Side-chain changes in a nanobody designed against a DUF2007 domain

The target was a DUF2007 domain-containing protein from the Terrabacteria group. Its site comprised a β-strand edge, the neighbouring helix and nearby loops. All structures and effects on binding came from prediction, and none were measured.

Target sequence: MARPKTLVAAAEFDDRSQAEEAWALLNDAGIPANVETDPGPLGRRVVSRVFVHRRDLDEAQRVLTPYVTGLG

Starting nanobody sequence: QVQLVESGGGLVQAGGSLRLSCAASERISRFYTVGWFRQAPGKEREFVAAIIVVFGRTDYADSVKGRFTISRDNNKNTISLQMNSLKPEDTAVYYCAAGRYDGGTPDPDDYDHWGQGTQVTVSS

Here is the predicted structure of the unmutated complex.
Amino acid sequence: MARPKTLVAAAEFDDRSQAEEAWALLNDAGIPANVETDPGPLGRRVVSRVFVHRRDLDEAQRVLTPYVTGLG
Amino acid sequence: QVQLVESGGGLVQAGGSLRLSCAASERISRFYTVGWFRQAPGKEREFVAAIIVVFGRTDYADSVKGRFTISRDNNKNTISLQMNSLKPEDTAVYYCAAGRYDGGTPDPDDYDHWGQGTQVTVSS
Repeated sequence: MARPKTLVAAAEFDDRSQAEEAWALLNDAGIPANVETDPGPLGRRVVSRVFVHRRDLDEAQRVLTPYVTGLG
Repeated sequence: QVQLVESGGGLVQAGGSLRLSCAASERISRFYTVGWFRQAPGKEREFVAAIIVVFGRTDYADSVKGRFTISRDNNKNTISLQMNSLKPEDTAVYYCAAGRYDGGTPDPDDYDHWGQGTQVTVSS
């Protein structure tokens, strides 16, 4: 199924577990999200993306900022 | 140790374009922010552009907004800076930097890792 055009990637991670942790944080904040894992371009890297509704993008990234800054 | 290597600098006529690339010895996604700074002779290093890698959000200095585009290349450990409509005032050594960006005023001290720089010269 093609992803609805109103869903946008809020974040991209190299590990699915990181995307799932991000998903859980968004869920706790009441923001619906989906995790999708795809081969990277040319099939060289696996990437996991967290999708949210476009209207939730800014809030989602705000919620995820402490998690993302703590990764590195 | 993290190493950042810039490429793509050179001599170009005013109005022309160049594309700089920054390659990292580790995954780019490890860093919260990757950015470009530049330094002309006799001037302080100034912010040019940055990208928050995980989010894909970008920020630009006013002097380059609309002319430069920072992006993460597909399947690459690189961050690129597309520079269009170049002016002699853009002449500088361009540095790639990686670190943390806290959402405030751009500050070189927020970047922990720096490349050696690549020269961009824009002739009139």

Residues are numbered sequentially along each chain, not by an antibody scheme. In the starting model, binder Arg27 and Ser29 in CDR1 engaged target Asp14. In CDR2, Val54 lay against the target strand, Phe55 packed between strand and helix, and Arg57 paired with target Asp58. This nanobody was the first working design, and each new design was built on the working design of the time and compared with it.

Introducing p.Arg30Asn + p.Phe55Tyr gave much looser predicted binding. Binder Arg30 in CDR1 had only grazed target Gly72, whereas Phe55 had packed against Ala11, Gln61, Leu64, Thr65 and Val68. The variant could not be placed reliably. A hydroxyl may be costly in that largely nonpolar pocket, but the two changes could not be separated here.

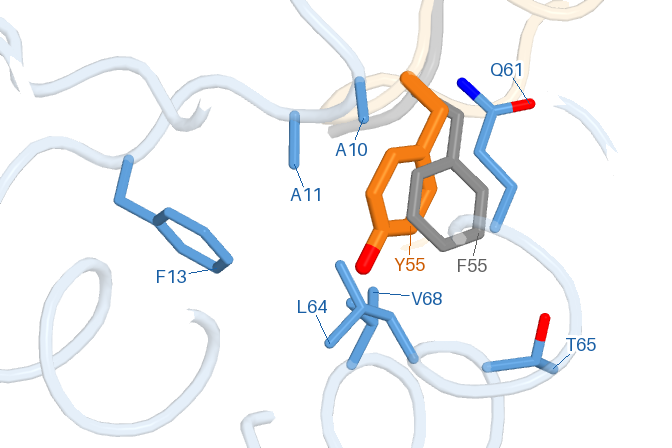
Binder p.Phe55Tyr overlaid on the earlier pose near target Ala11, Leu64 and Val68, with the old side chain gray, the new one orange and target residues blue. Here and below, any dashes link polar atoms that lie close in one sampled model; the text follows the consensus of the predictions, so the two can differ.

Computationally, the binder carrying p.Val54Tyr bound far less favorably than the working design. Val54 had packed against target Ala11, Phe13 and Val68 while its backbone hydrogen-bonded to that of Glu12. No dependable pose emerged with tyrosine, whose ring was probably too large for a position held so close to the strand.

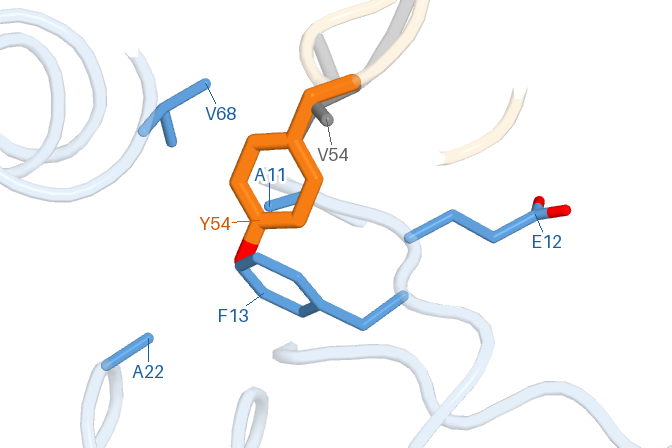
Binder p.Val54Tyr overlaid on the earlier pose among target Ala11, Glu12, Phe13 and Val68.

The effect of p.Arg100Thr was a sharp reduction in predicted binding. Binder Arg100, in CDR3, had made only marginal contact with target Thr69, yet the variant had no well-defined placement. So faint a contact did not explain the size of the loss.

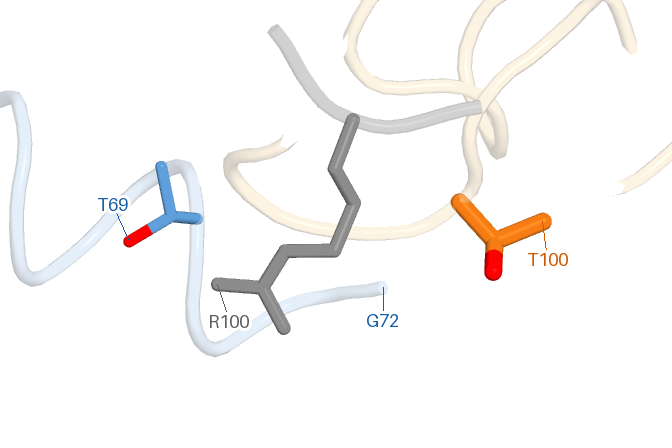
Binder p.Arg100Thr overlaid on the earlier pose near target Thr69 and Gly72.

The p.Val54Ala + p.Arg100Tyr design was predicted to be strongly affinity-reducing. Its position on the target was uncertain. Alanine removed the branched side chain that had packed against target Ala11, Phe13 and Val68, and tyrosine removed the positive charge near Thr69. Either change could have been responsible.

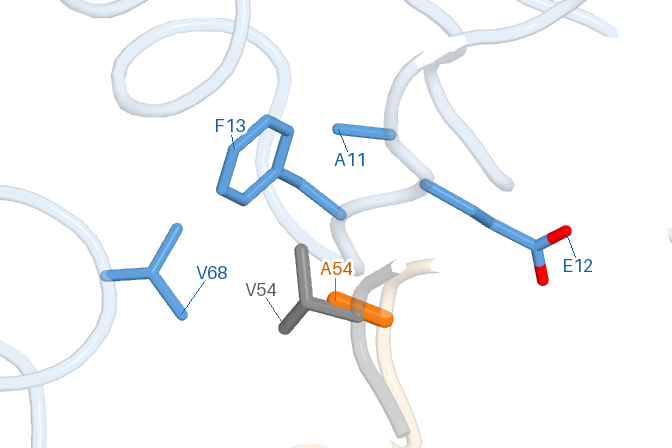
Binder p.Val54Ala overlaid on the earlier pose beside target Ala11, Phe13 and Val68.

The binder with p.Arg30Asn alone was expected to bind much less avidly than the working design. Again no reliable complex was obtained, which the slight contact of Arg30 with target Gly72 did not account for. This change could thus have caused the first design's loss by itself, leaving the effect of tyrosine at binder position 55 unresolved.

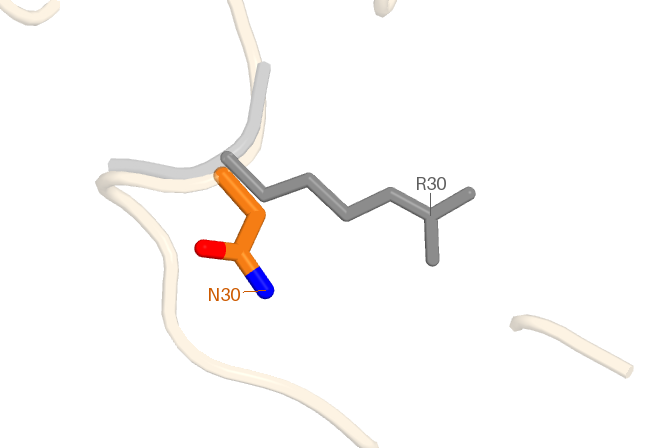
Binder p.Arg30Asn overlaid on the earlier pose, with no target residue near enough to be drawn.

The p.Ser29Arg change had essentially no effect on predicted binding. Binder Ser29 had hydrogen-bonded to target Asp14, and arginine found no lasting partner. Elsewhere, binder Arg100 gained a hydrogen bond to the target Gly72 backbone, while Val54 lost its packing on target Ala11 and Arg57 its packing on target Gln61. The serine's bond appeared dispensable, but the change was not kept.

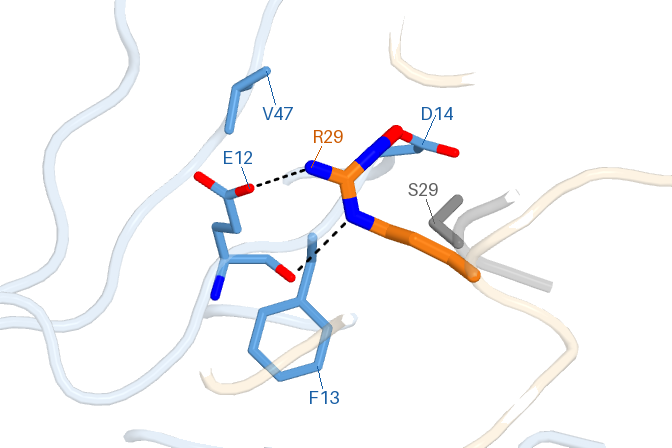
Binder p.Ser29Arg near target Glu12, Phe13 and Asp14.

With p.Arg57Tyr introduced, modelled binding became much looser. Binder Arg57 had formed a salt bridge with target Asp58 and had both hydrogen-bonded to and packed against Gln61. The variant did not settle into a credible pose. Tyrosine can pack and donate a hydrogen bond but cannot supply the charge, suggesting that the ion pair helped anchor CDR2.

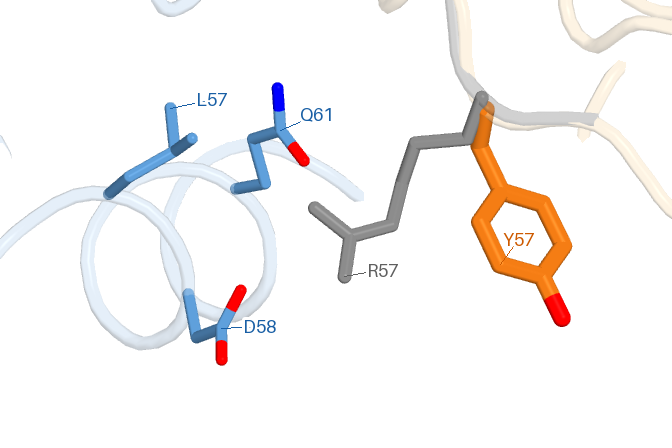
Binder p.Arg57Tyr overlaid on the earlier pose beside target Asp58 and Gln61.

In the computed comparison, the binder carrying p.Arg100Ser fared far worse than the working design. As with threonine, a short polar side chain replaced the arginine that had brushed target Thr69, and the pose became indeterminate. Arginine's length or charge may have mattered more than its contacts indicated.

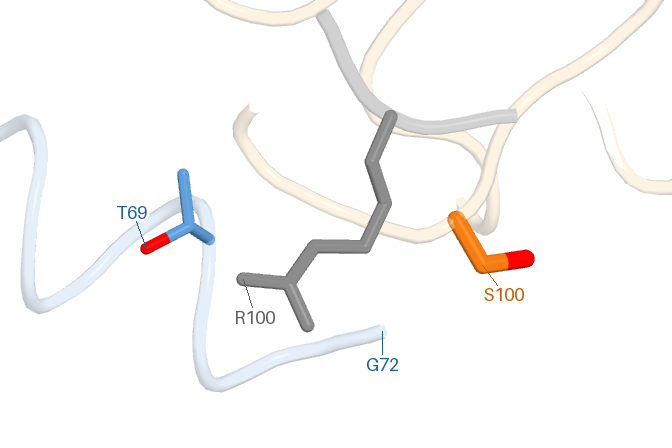
Binder p.Arg100Ser overlaid on the earlier pose near target Thr69 and Gly72.

What p.Phe31Leu + p.Pro106Arg did to predicted binding was improve it greatly. Binder Phe31 in CDR1 had made no stable contact, whereas leucine packed against target Leu71, a natural nonpolar partner. Position 106 in CDR3 had no stable contact as either residue. The pose shifted, and binder Arg30 now formed a salt bridge with target Glu12 and packed on Glu12 and Phe13. Binder Ser29 lost its bond to target Asp14, Tyr32 its packing on Thr69, and Val54 its packing on Ala11. Neither change could be credited alone, and both were carried into the new working design.

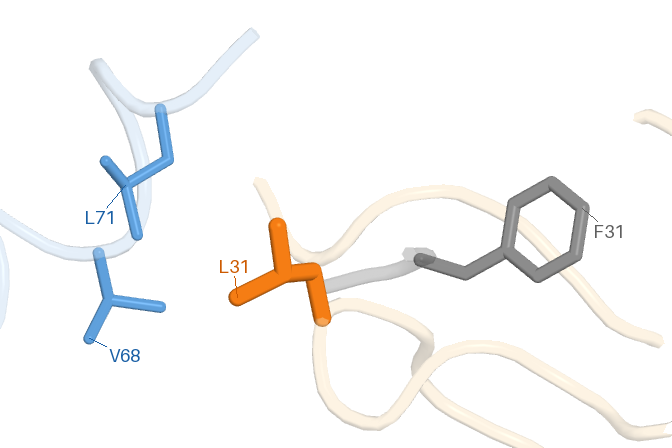
Binder p.Phe31Leu beside target Val68 and Leu71.

The p.Asp102Lys design was predicted to be affinity-enhancing. This CDR3 position only skimmed target Thr69 before and after, but neighbouring binder Tyr101 gained packing on target Thr65. The benefit was probably indirect, through a small adjustment of the loop or a better charge match to a target rich in acidic residues. Lys102 was retained in the working design.

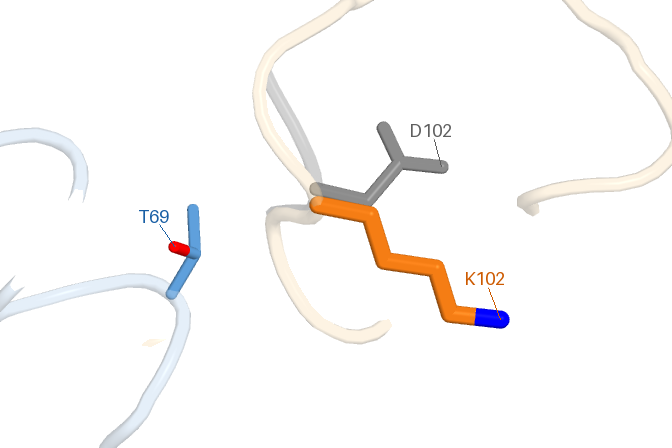
Binder p.Asp102Lys near target Thr69.

The binder with p.Arg30Tyr + p.Phe55Thr was expected to bind far less avidly than the working design. Binder Arg30 had by now formed salt bridges with target Glu12 and Asp14 and packed on Phe13 and Val47. Phe55 had filled its pocket and made a backbone hydrogen bond to target Gln61. The variant lacked a trustworthy pose. Threonine would probably leave the pocket underfilled, although a bulky ring at position 30 might also have contributed.

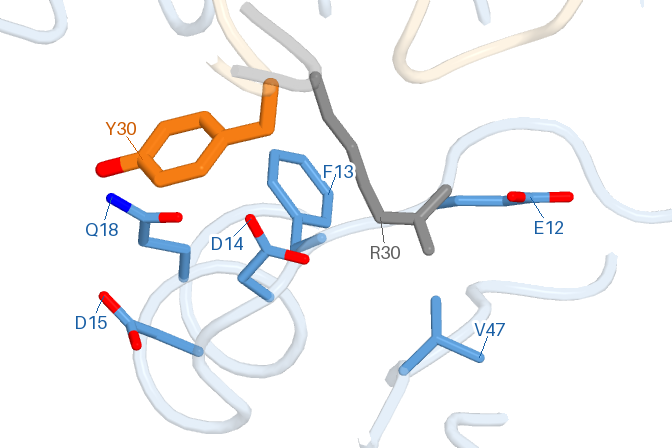
Binder p.Arg30Tyr overlaid on the earlier pose near target Glu12, Phe13, Asp14 and Val47.

The combination p.Phe55Asn + p.Arg57Tyr greatly weakened predicted binding. It put a small polar amide where the ring had met target Ala11, Leu64 and Val68, and removed the salt bridge to Asp58. No convincing complex resulted. Because p.Arg57Tyr had already been damaging alone in the starting design, the cost of asparagine could not be isolated.

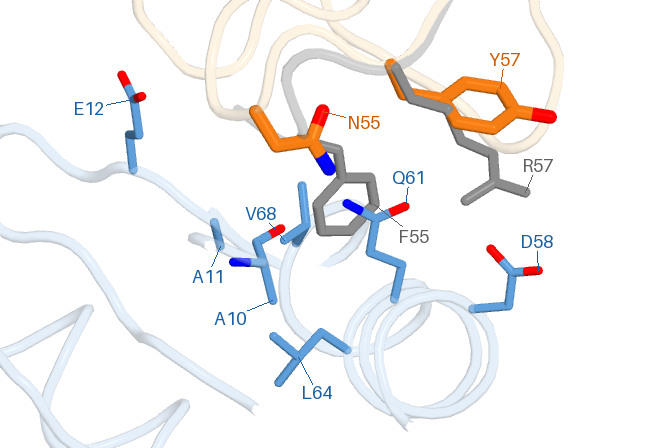
Binder p.Phe55Asn + p.Arg57Tyr overlaid on the earlier pose near target Asp58, Gln61, Leu64 and Val68.

Introducing p.Arg100Thr into the current working design led to much looser modelled binding. Here binder Arg100 had hydrogen-bonded to the target Leu71 backbone, and threonine made no persistent contact. Binder Arg30 lost its hold on target Glu12 and Phe13, while contacts of the starting design returned, with Ser29 on target Asp14 and Tyr32 on Val68 and Thr69. The long arginine may have helped hold the shifted pose by reaching the backbone beyond the end of the target helix.

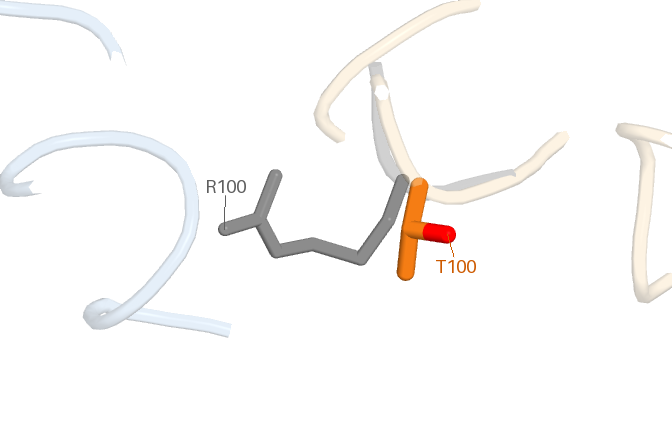
Binder p.Arg100Thr, with the earlier binder overlaid on the new pose and no target residue near enough to be drawn.

Computationally, the binder carrying p.Arg27Tyr compared very unfavorably with the working design. Arg27 had formed a salt bridge with target Asp14 despite lying near the like-charged Arg45. Tyrosine packed against both but could not form the ion pair. The pose moved, separating binder Arg30 from target Glu12 and Phe13 and restoring Tyr32 on Thr69 and Val54 on Ala11. The salt bridge was apparently worth more than relief from the repulsion.

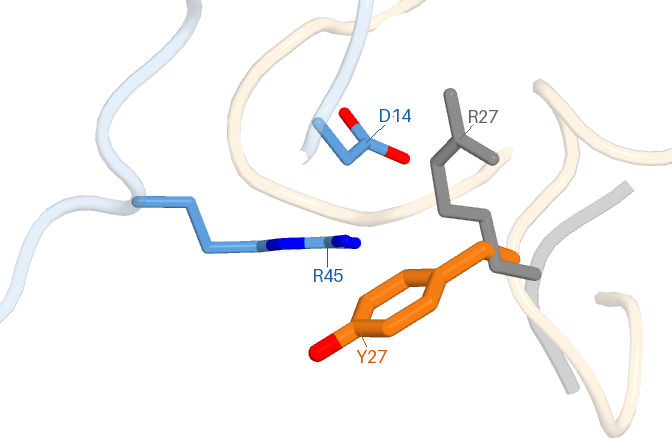
Binder p.Arg27Tyr beside target Asp14 and Arg45, with the earlier binder overlaid on the new pose.

The p.Tyr101Phe variant did essentially nothing to predicted binding. Both rings packed against target Thr65 and Thr69, so the hydroxyl at this CDR3 position seemed to add little. The working design kept tyrosine.

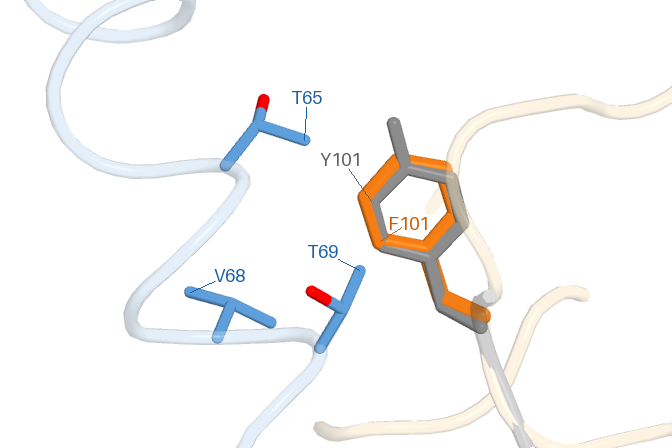
Binder p.Tyr101Phe beside target Thr65, Val68 and Thr69.

On the current working design, p.Arg30Asn was predicted to be affinity-enhancing. Arginine's salt bridges to target Glu12 and Asp14 were lost, but asparagine hydrogen-bonded to both the side chain and backbone of Glu12, packed on Asp14 and bonded to it through its own backbone. Binder Leu31 gained packing on target Phe13, Arg57 regained packing on Gln61, and framework Lys76 formed a salt bridge with Glu12. The same change had been strongly unfavorable in the starting design, so the short amide probably helped only once the shifted pose had brought it up to the strand. It was retained.

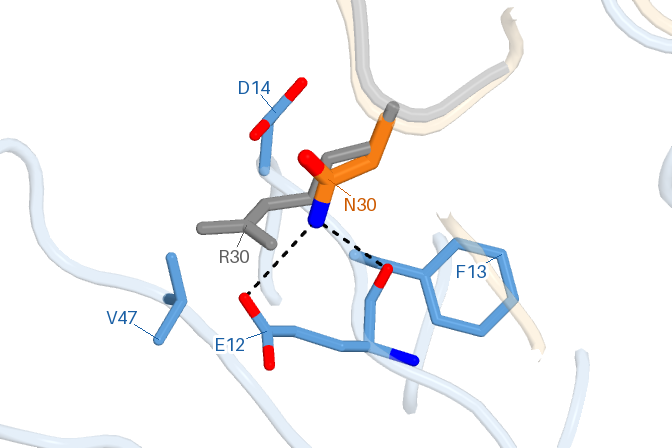
Binder p.Arg30Asn beside target Glu12, Phe13 and Asp14.

The best design overall carried p.Arg30Asn + p.Phe31Leu + p.Asp102Lys + p.Pro106Arg. It was predicted to bind far better than the starting nanobody, with a confidently modelled interface.

Final nanobody sequence: QVQLVESGGGLVQAGGSLRLSCAASERISNLYTVGWFRQAPGKEREFVAAIIVVFGRTDYADSVKGRFTISRDNNKNTISLQMNSLKPEDTAVYYCAAGRYKGGTRDPDDYDHWGQGTQVTVSS

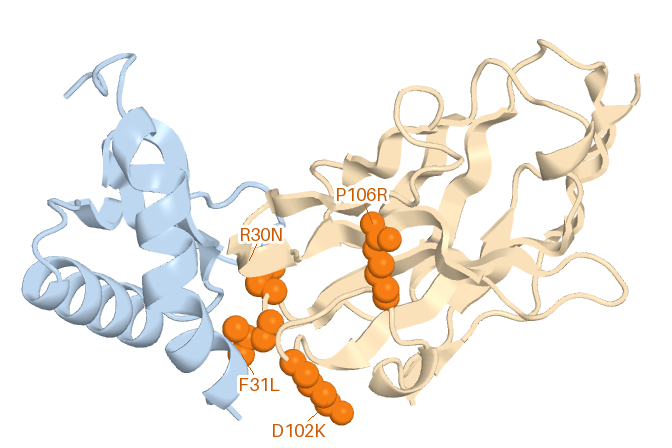
The final complex, with the target pale blue, the binder pale orange and side chains that differ from the start shown as orange spheres.

Overall, the predictions favored a nonpolar centre flanked by positive charges. At the centre, they favored a compact branched residue at binder position 54 against target Phe13 and Val68, and phenylalanine at 55 in the pocket around Ala11, Leu64 and Val68, although position 55 was never changed alone. Around it, they favored arginine at 27 for target Asp14, at 57 for Asp58 and at 100 for the backbone of Val68 and Leu71. Leu31, gained together with Arg106, supplied packing on target Phe13 and Leu71. Lysine was preferred to aspartate at 102, and either tyrosine or phenylalanine served at 101. Asparagine at 30 suited target Glu12 and Asp14, but only alongside the other retained changes. The predictions disfavored a large ring at 54, tyrosine at 27 or 57, and short polar residues at 100.